The target was UPF0122 protein GX082_06655, from Eubacteriales, and the binder was a nanobody.

Target sequence: MDMKEVVRIGLLMDLYENLLTERQRDIMHQYINEDFSLNEISELTGVTRQAAHDTVKKSIHRLERFEKALGLIKHNDELRQKLKNIKEKLNDAGVRIADKELDELISEI

Starting nanobody, numbered sequentially along the chain: QVQLVESGGGLVQAEGSLRLSCLVSGDTFSTALLGWYRQAPGKQREFVARIGFYGSTYYADSVRGRFTISKDNSKKTLYLQMGSLQPEDTAVYYCRLIGYSSYWGQGTQVTVSS

Folding the sequences together gives this model.
Amino acid sequence: MDMKEVVRIGLLMDLYENLLTERQRDIMHQYINEDFSLNEISELTGVTRQAAHDTVKKSIHRLERFEKALGLIKHNDELRQKLKNIKEKLNDAGVRIADKELDELISEI
Amino acid sequence: QVQLVESGGGLVQAEGSLRLSCLVSGDTFSTALLGWYRQAPGKQREFVARIGFYGSTYYADSVRGRFTISKDNSKKTLYLQMGSLQPEDTAVYYCRLIGYSSYWGQGTQVTVSS
């Protein structure tokens, strides 16, 4: 699996995993965190390889639909950019008193 | 460019506790998936725990309820608090950072005596 895809699925799981079924969540964690192949997931869970593949695919699709509807990744990206812009404007005015607090907030979003 | 340095391993009696730390150099700490893995002698490396960018956590069944993963973004440090340790927890523990590349630490030995 591509590392960019792993990071995005990880962000989606971080935000939305509790909206998946328990089975979808478990299979997705096996797929992402434990580096299990679809064959290994099939053996561990007792479903066919195709069923494991379908579950991973449906779960990713469902996570992306949640992001399309709720937009939390998009919102956090926009908020981070706004905070960076505020910091830049303050620095341009010679004001550095809030730099530590802004940096801490930006690192958390 | 990214370096991960584990510490906190050692010898501990069964039912004891240890806290592992992983110091991450570089700028990718706060935007990456972070986790702990372990490898016992003669076995394949296995997943232990993961913490997400927004703080969600996930644990392997074998450690759930006994281990706690956490991080401190300001110190760029990942932690694993291990409690109720058993001899089967004996392994080399590795931290892992997954960003646009995957990075591993050198590992720290944890030995649990019966």

Every structure and every binding outcome described here came from a structure prediction model, and none was measured in a laboratory.

Trial 1 made two mutations in CDR2 of the nanobody: asparagine in place of Gly52 and phenylalanine in place of Tyr54. In the reference, at this point the starting design, Gly52 merely came near the target's Asp14. Tyr54 hydrogen-bonded to the target's Asn76, lay against Asp14, Leu15, Asn76 and Ile109, and bonded to Asp14 through its backbone. Predicted affinity was far lower, so the reference stayed as it was. The model could not place the variant with confidence, which left no new contacts to read. Asparagine added a side chain where glycine had none, and phenylalanine removed a hydroxyl, but the trial could not separate their effects.

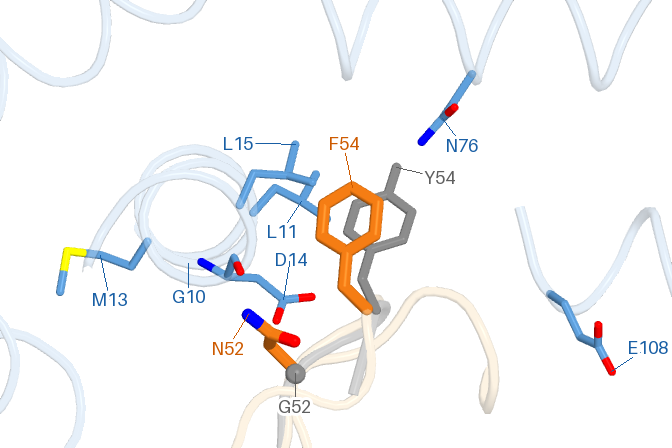
Asparagine in place of Gly52 and phenylalanine in place of Tyr54, laid onto the earlier design's pose, with old side chains gray, new ones orange and target residues, including Asp14, Leu15 and Asn76, blue. In every panel, a dashed line is a polar contact in that particular model; the text counts only contacts that most of the models share.

Trial 2 combined tyrosine in place of Phe53 and lysine in place of Tyr58, both in CDR2, with glutamine in place of Arg96 in CDR3. Phe53 had packed against the target's Leu11 and Ile109 and bonded to Asp14 through its backbone, Tyr58 had rested on His29, and Arg96 had formed a salt bridge with Asp35. The variant's predicted affinity was far lower, and the reference was kept. No reliable pose emerged. One likely contributor was the loss of positive charge at position 96, since neutral glutamine cannot form a salt bridge with Asp35, though three mutations were made at once.

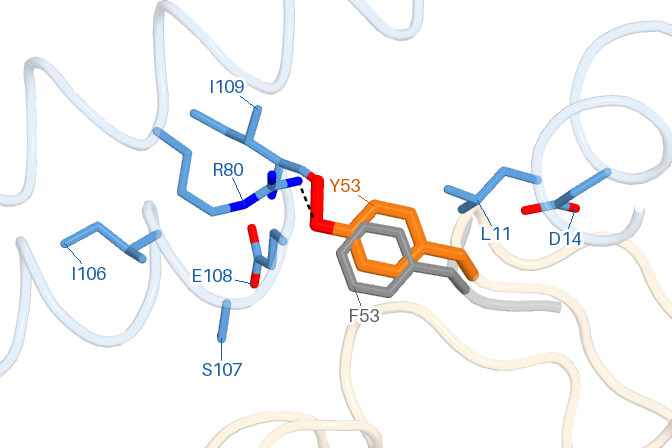
Tyrosine in place of Phe53, shown with the target's Leu11, Asp14 and Ile109.

Trial 3 placed isoleucine in place of Phe53, arginine in place of Tyr54 and tyrosine in place of Gly99. The first two residues held the CDR2 contacts already described, with Leu11, Asp14, Leu15, Asn76 and Ile109 of the target. Gly99, in CDR3, made only slight contact with the target's Met3 and Val7. Again the reference stood, because predicted affinity was far lower. The binding pose was too uncertain to interpret. Tyrosine is much bulkier than glycine and may have crowded the CDR3 contact, but the other two mutations could equally have been responsible.

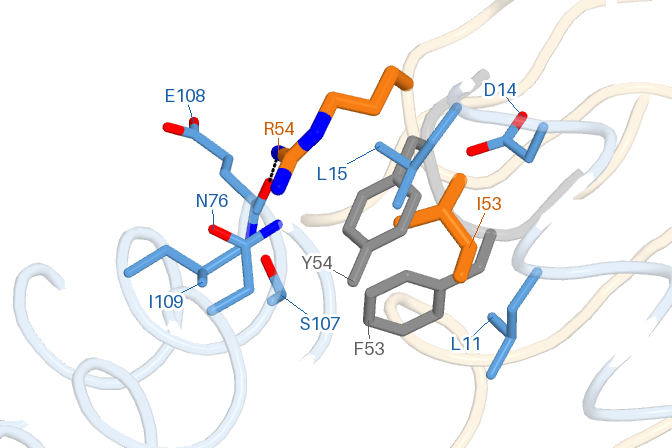
Isoleucine in place of Phe53 and arginine in place of Tyr54, near the target's Leu11, Asp14, Asn76 and Ile109.

Trial 4 was a single mutation, aspartate in place of Tyr54. The tyrosine's ring had lain among the target's Asp14, Leu15, Asn76 and Ile109, with its hydroxyl-bearing side chain bonded to Asn76. With aspartate there, predicted affinity was far lower and the reference did not change. The model offered no dependable arrangement of the two proteins. The likely reason was charge: a negative side chain would have sat close to the target's own negative Asp14, and the aromatic surface was gone.

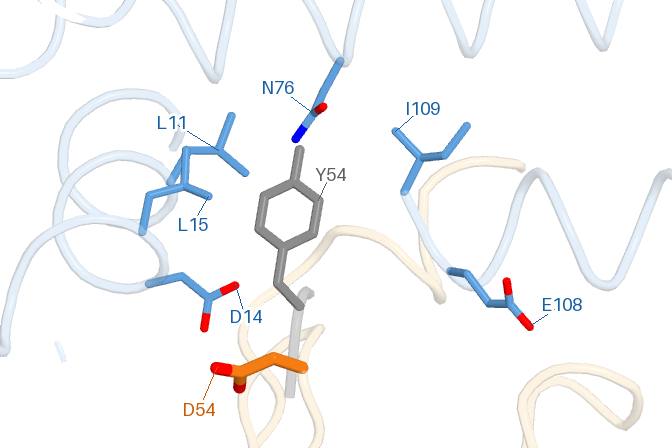
Aspartate in place of Tyr54, with the target's Asp14, Leu15, Asn76 and Ile109.

Trial 5 put glycine in place of Phe53, removing the whole side chain that had packed on the target's Leu11 and Ile109. Predicted affinity was about the same, and the reference was retained. Gly53 now made only light contact with Leu11 and Asp14. Nearby, the binder's Tyr54 packed on Leu11 and Ile98 on Ile32, while Tyr100 moved from the target's Lys4 to Met3. These small gains probably offset the lost ring, which suggests that Phe53 contributed little that its neighbors could not replace.

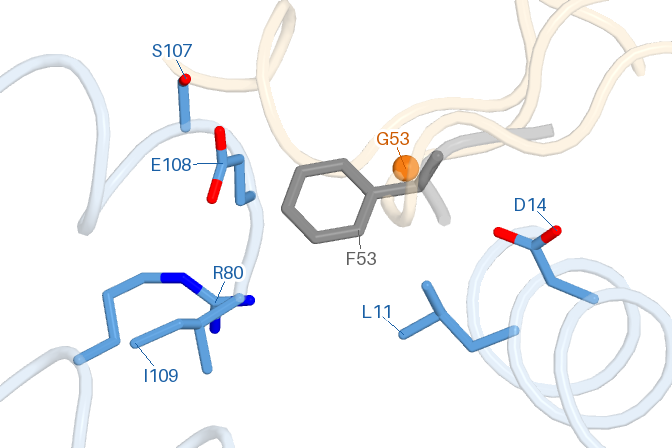
Glycine in place of Phe53, beside the target's Leu11, Asp14 and Ile109.

Trial 6 changed CDR3 alone, with leucine in place of Ile98. The isoleucine had made weak contact with the target's Met3, Val6 and Val7. This mutation left predicted affinity essentially level, so the reference carried on unaltered. Leu98 touched Met3 and Val6 just as lightly. That fits the chemistry, since leucine and isoleucine are both greasy and equal in size.

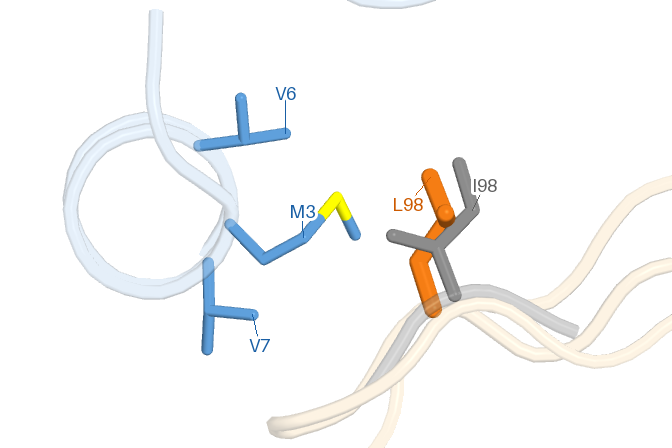
Leucine in place of Ile98, with the target's Met3, Val6 and Val7.

Trial 7 grouped three CDR2 mutations: tyrosine in place of Arg50, tryptophan in place of Gly52 and tyrosine in place of Phe53. Arg50 had hydrogen-bonded to and packed on the target's Asn33, Gly52 had sat near Asp14, and Phe53 had covered Leu11 and Ile109. Predicted affinity was lower, and the reference remained in place. No confident pose was available to show where the new side chains went. Tryptophan is very large for a position that had held glycine, so crowding near Asp14 is a reasonable guess, but not one this trial could isolate.

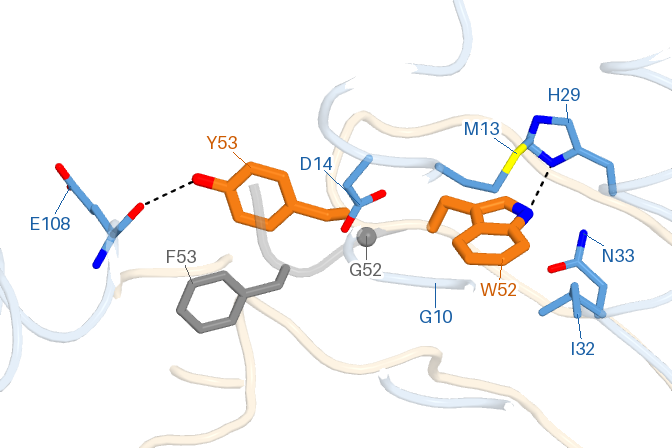
Tryptophan in place of Gly52 and tyrosine in place of Phe53, near the target's Asp14, His29 and Asn33.

Trial 8 paired asparagine in place of Gly52 with serine in place of Tyr58. Gly52 had lightly approached the target's Asp14, and the ring of Tyr58 had packed on His29. The result was a far lower predicted affinity, and the reference was not replaced. The interface could not be modelled with confidence. Serine is too small to cover His29 as tyrosine did, which may explain part of the drop; the added bulk at position 52 may explain the rest.

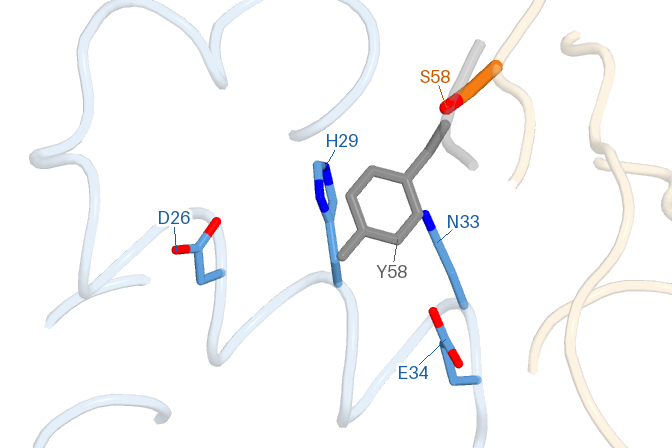
Serine in place of Tyr58, with the target's His29, Asn33 and Glu34.

Trial 9 joined glycine in place of Phe53, already seen alone in trial 5, to tryptophan in place of Ile98. Phe53 had packed on the target's Leu11 and Ile109, and Ile98 had only skimmed Met3, Val6 and Val7. Predicted affinity was higher, and this variant became the reference. Trp98 packed on the target's Ile32 and Phe36 and hydrogen-bonded to the backbone of Ile32. Gly53 kept its backbone bond to Asp14, and Arg50 gained a hydrogen bond to His29. Because glycine alone had changed little, the broad aromatic tryptophan probably supplied much of the gain, although it was not tested by itself.

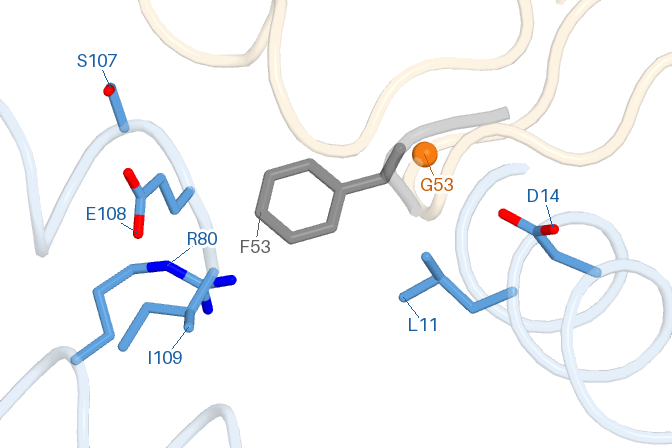
Glycine in place of Phe53, shown with the target's Leu11, Asp14 and Ile109.

Trial 10 introduced arginine in place of Thr31 in CDR1. The threonine had made marginal contact with the target's Val7, Leu11 and Arg80. Predicted affinity rose, and the variant was adopted as the reference. Arg31 formed a salt bridge with the target's Asp77, packed on Leu11 and Arg80, and hydrogen-bonded to the backbone of Ile109. Its charge also lay close to that of Arg80, a likely cost. The opposite charge of Asp77 probably outweighed it.

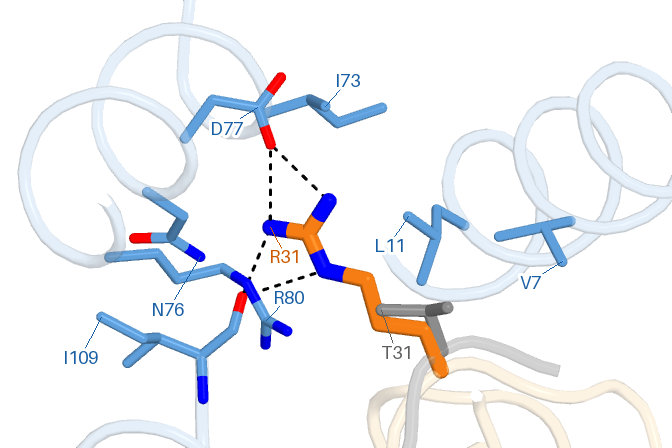
Arginine in place of Thr31, near the target's Leu11, Asp77, Arg80 and Ile109.

Trial 11 returned to CDR2 with histidine in place of Tyr54. In the current reference, that tyrosine packed on the target's Leu11, Asp14, Leu15 and Ile109, and its side chain hydrogen-bonded to Asn76 and the backbone of Ile109. Predicted affinity was far lower with histidine, and the reference was left alone. The model found no trustworthy pose. Histidine is aromatic but smaller and more polar than tyrosine, so it probably filled this partly greasy site less well.

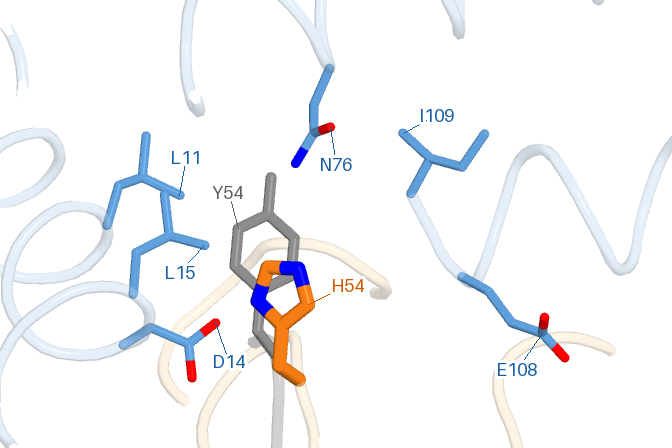
Histidine in place of Tyr54, with the target's Leu11, Asp14, Asn76 and Ile109.

Trial 12 brought together phenylalanine in place of Ser30 in CDR1, phenylalanine in place of Tyr54 in CDR2 and asparagine in place of Tyr100 in CDR3. Ser30 had packed on the target's Ser107, Tyr54 had made the contacts listed in trial 11, and Tyr100 had packed on Met3. Predicted affinity was higher, and the reference was updated to this variant. Phe30 reached both Arg80 and Ser107. Phe54 gave up the side-chain hydrogen bonds but packed on Leu11, Asp14, Leu15, Asn76 and Ile109, while Asn100 packed on Asp2. The larger ring at position 30 probably added contact surface, but the gain belonged to the three mutations jointly.

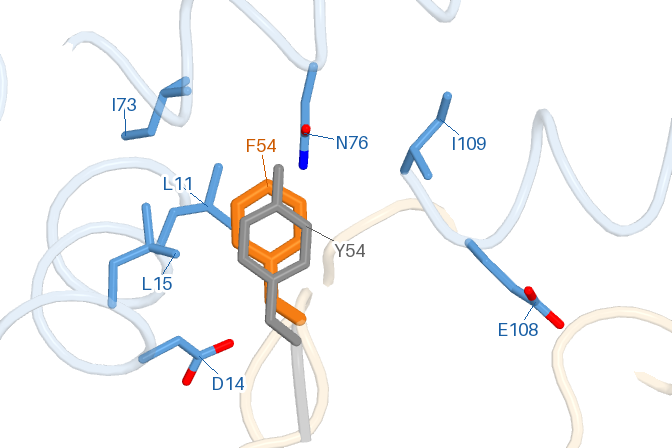
Phenylalanine in place of Tyr54, among the target's Leu11, Asp14, Leu15, Asn76 and Ile109.

Trial 13 tested lysine in place of Arg31 and leucine in place of Ser102. Arg31 had held the salt bridge to the target's Asp77, and Ser102, in CDR3, had hydrogen-bonded to Asp35. Predicted affinity was far lower, so the reference was preserved. Lys31 kept a hydrogen bond to the backbone of Ile109 and stayed near the like-charged Arg80, but it lost the salt bridge. Leu102 only brushed Met3. Leucine cannot hydrogen-bond through its side chain, so both mutations removed a polar link, and their shares of the drop remained unknown.

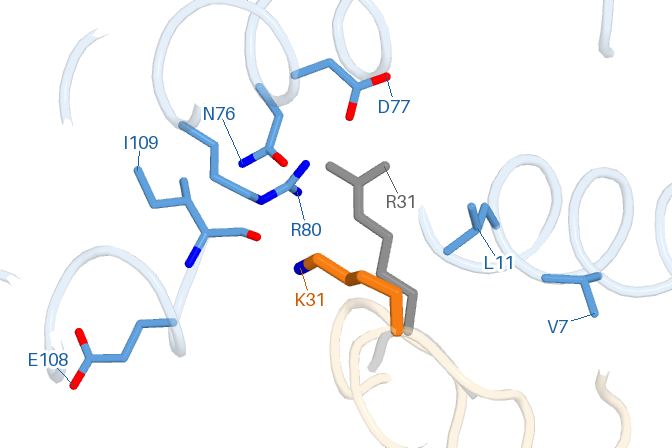
Lysine in place of Arg31, with the target's Leu11, Asp77, Arg80 and Ile109.

Trial 14 exchanged two CDR2 residues, with leucine in place of Arg50 and alanine in place of Gly52. Arg50 had hydrogen-bonded to the target's His29 and Asn33 and packed on Ile32, while Gly52 had sat lightly by Asp14. The variant had a far lower predicted affinity, and the reference held. Its pose was not predicted reliably. Leucine could not have replaced the arginine's hydrogen bonds, a probable part of the loss, though the contribution of alanine was not resolved.

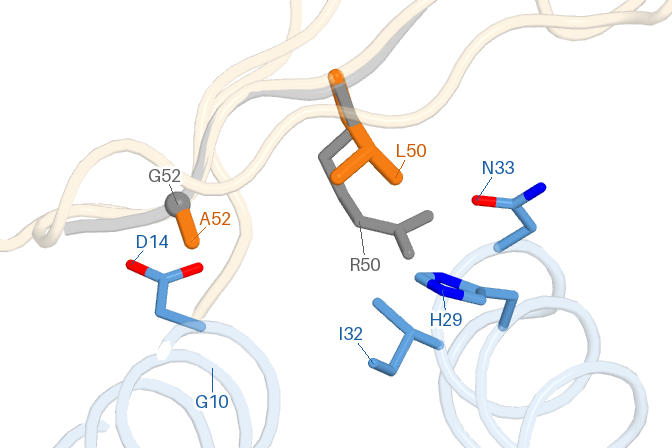
Leucine in place of Arg50 and alanine in place of Gly52, laid onto the earlier design's pose near the target's Asp14, His29, Ile32 and Asn33.

Trial 15 set histidine in place of Tyr58 and asparagine in place of Arg96. Tyr58 had packed on the target's His29; Arg96 had formed a salt bridge with Asp35 and a hydrogen bond to the backbone of Asn33. Predicted affinity was far lower, and the reference persisted. His58 still packed on His29, but Asn96 had no steady contact with the target. Arg50 also lost its contacts with His29 and Ile32. The missing charge at position 96 was the likelier cause, though the pairing prevented certainty.

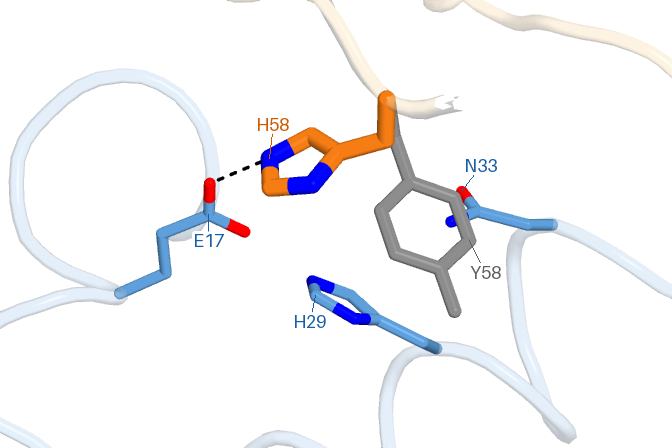
Histidine in place of Tyr58, with the target's Glu17, His29 and Asn33.

Trial 16 installed isoleucine in place of Gly53 and isoleucine in place of Trp98. Gly53 had bonded to the target's Asp14 through its backbone, and Trp98 had covered Ile32 and Phe36 while hydrogen-bonding to the backbone of Ile32. This combination's predicted affinity was far lower, leaving the reference untouched. Ile53 kept the backbone bond and added packing on Leu11, whereas Ile98 turned to Met3 and Val6. Isoleucine is smaller than tryptophan and cannot hydrogen-bond through its side chain, which probably accounts for some of the drop.

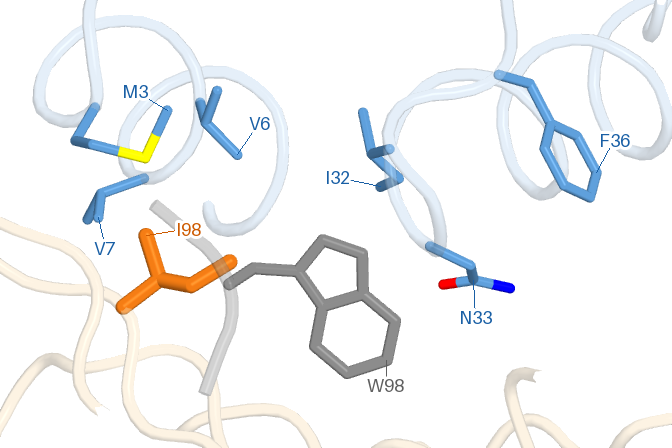
Isoleucine in place of Trp98, near the target's Met3, Val6, Ile32 and Phe36.

Trial 17 examined position 98 alone, with asparagine in place of Trp98 and its contacts on the target's Ile32 and Phe36. Predicted affinity was lower, and the reference was not changed. Asn98 retained the hydrogen bond to the backbone of Ile32 but lost the packing on both residues. Arg50 gained a salt bridge with Asp14, yet that did not make up the difference. The likely lesson was that the tryptophan's large aromatic surface mattered beyond its hydrogen bond.

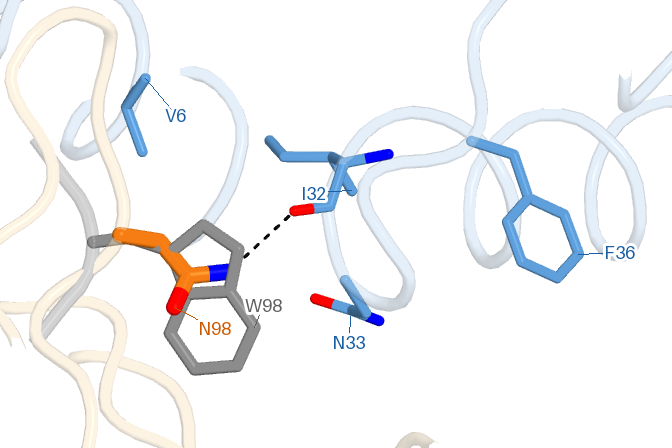
Asparagine in place of Trp98, with the target's Ile32, Asn33 and Phe36.

The reference set in trial 12 was therefore the overall best, with a predicted affinity far higher than that of the starting design. It carried Phe30, Arg31, Gly53, Phe54, Trp98 and Asn100.

Final nanobody sequence: QVQLVESGGGLVQAEGSLRLSCLVSGDTFFRALLGWYRQAPGKQREFVARIGGFGSTYYADSVRGRFTISKDNSKKTLYLQMGSLQPEDTAVYYCRLWGNSSYWGQGTQVTVSS

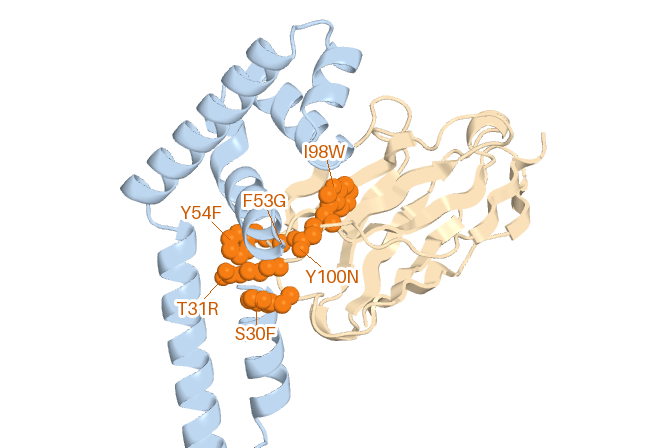
The whole final complex, with the target pale blue, the binder pale orange and the side chains that differ from the start shown as orange spheres.

Taken together, the predictions favor a binder that matches each part of this target with a different kind of side chain. Position 98 is best served by a large aromatic: tryptophan covers the target's Ile32 and Phe36, while asparagine does so poorly. Position 31 favors arginine, which reaches Asp77; lysine lost that salt bridge, although it was tested only alongside another mutation. Position 54 calls for tyrosine or phenylalanine against Leu11, Asp14, Leu15 and Ile109. Aspartate and histidine are best avoided there, and arginine also did poorly, but in company.

Several other preferences are less certain because the mutations were never tested alone. Keeping Arg50 for His29 and Asn33, Tyr58 for His29, Arg96 for Asp35 and Ser102 for Asp35 is the safer course. So is keeping Gly52, since every larger residue tried there accompanied a lower predicted affinity. Position 53 tolerates glycine, whose backbone can still bond to Asp14, while tyrosine and isoleucine appeared only in weaker combinations. Phe30 and Asn100 belong to the best design, but their separate contributions remain unknown.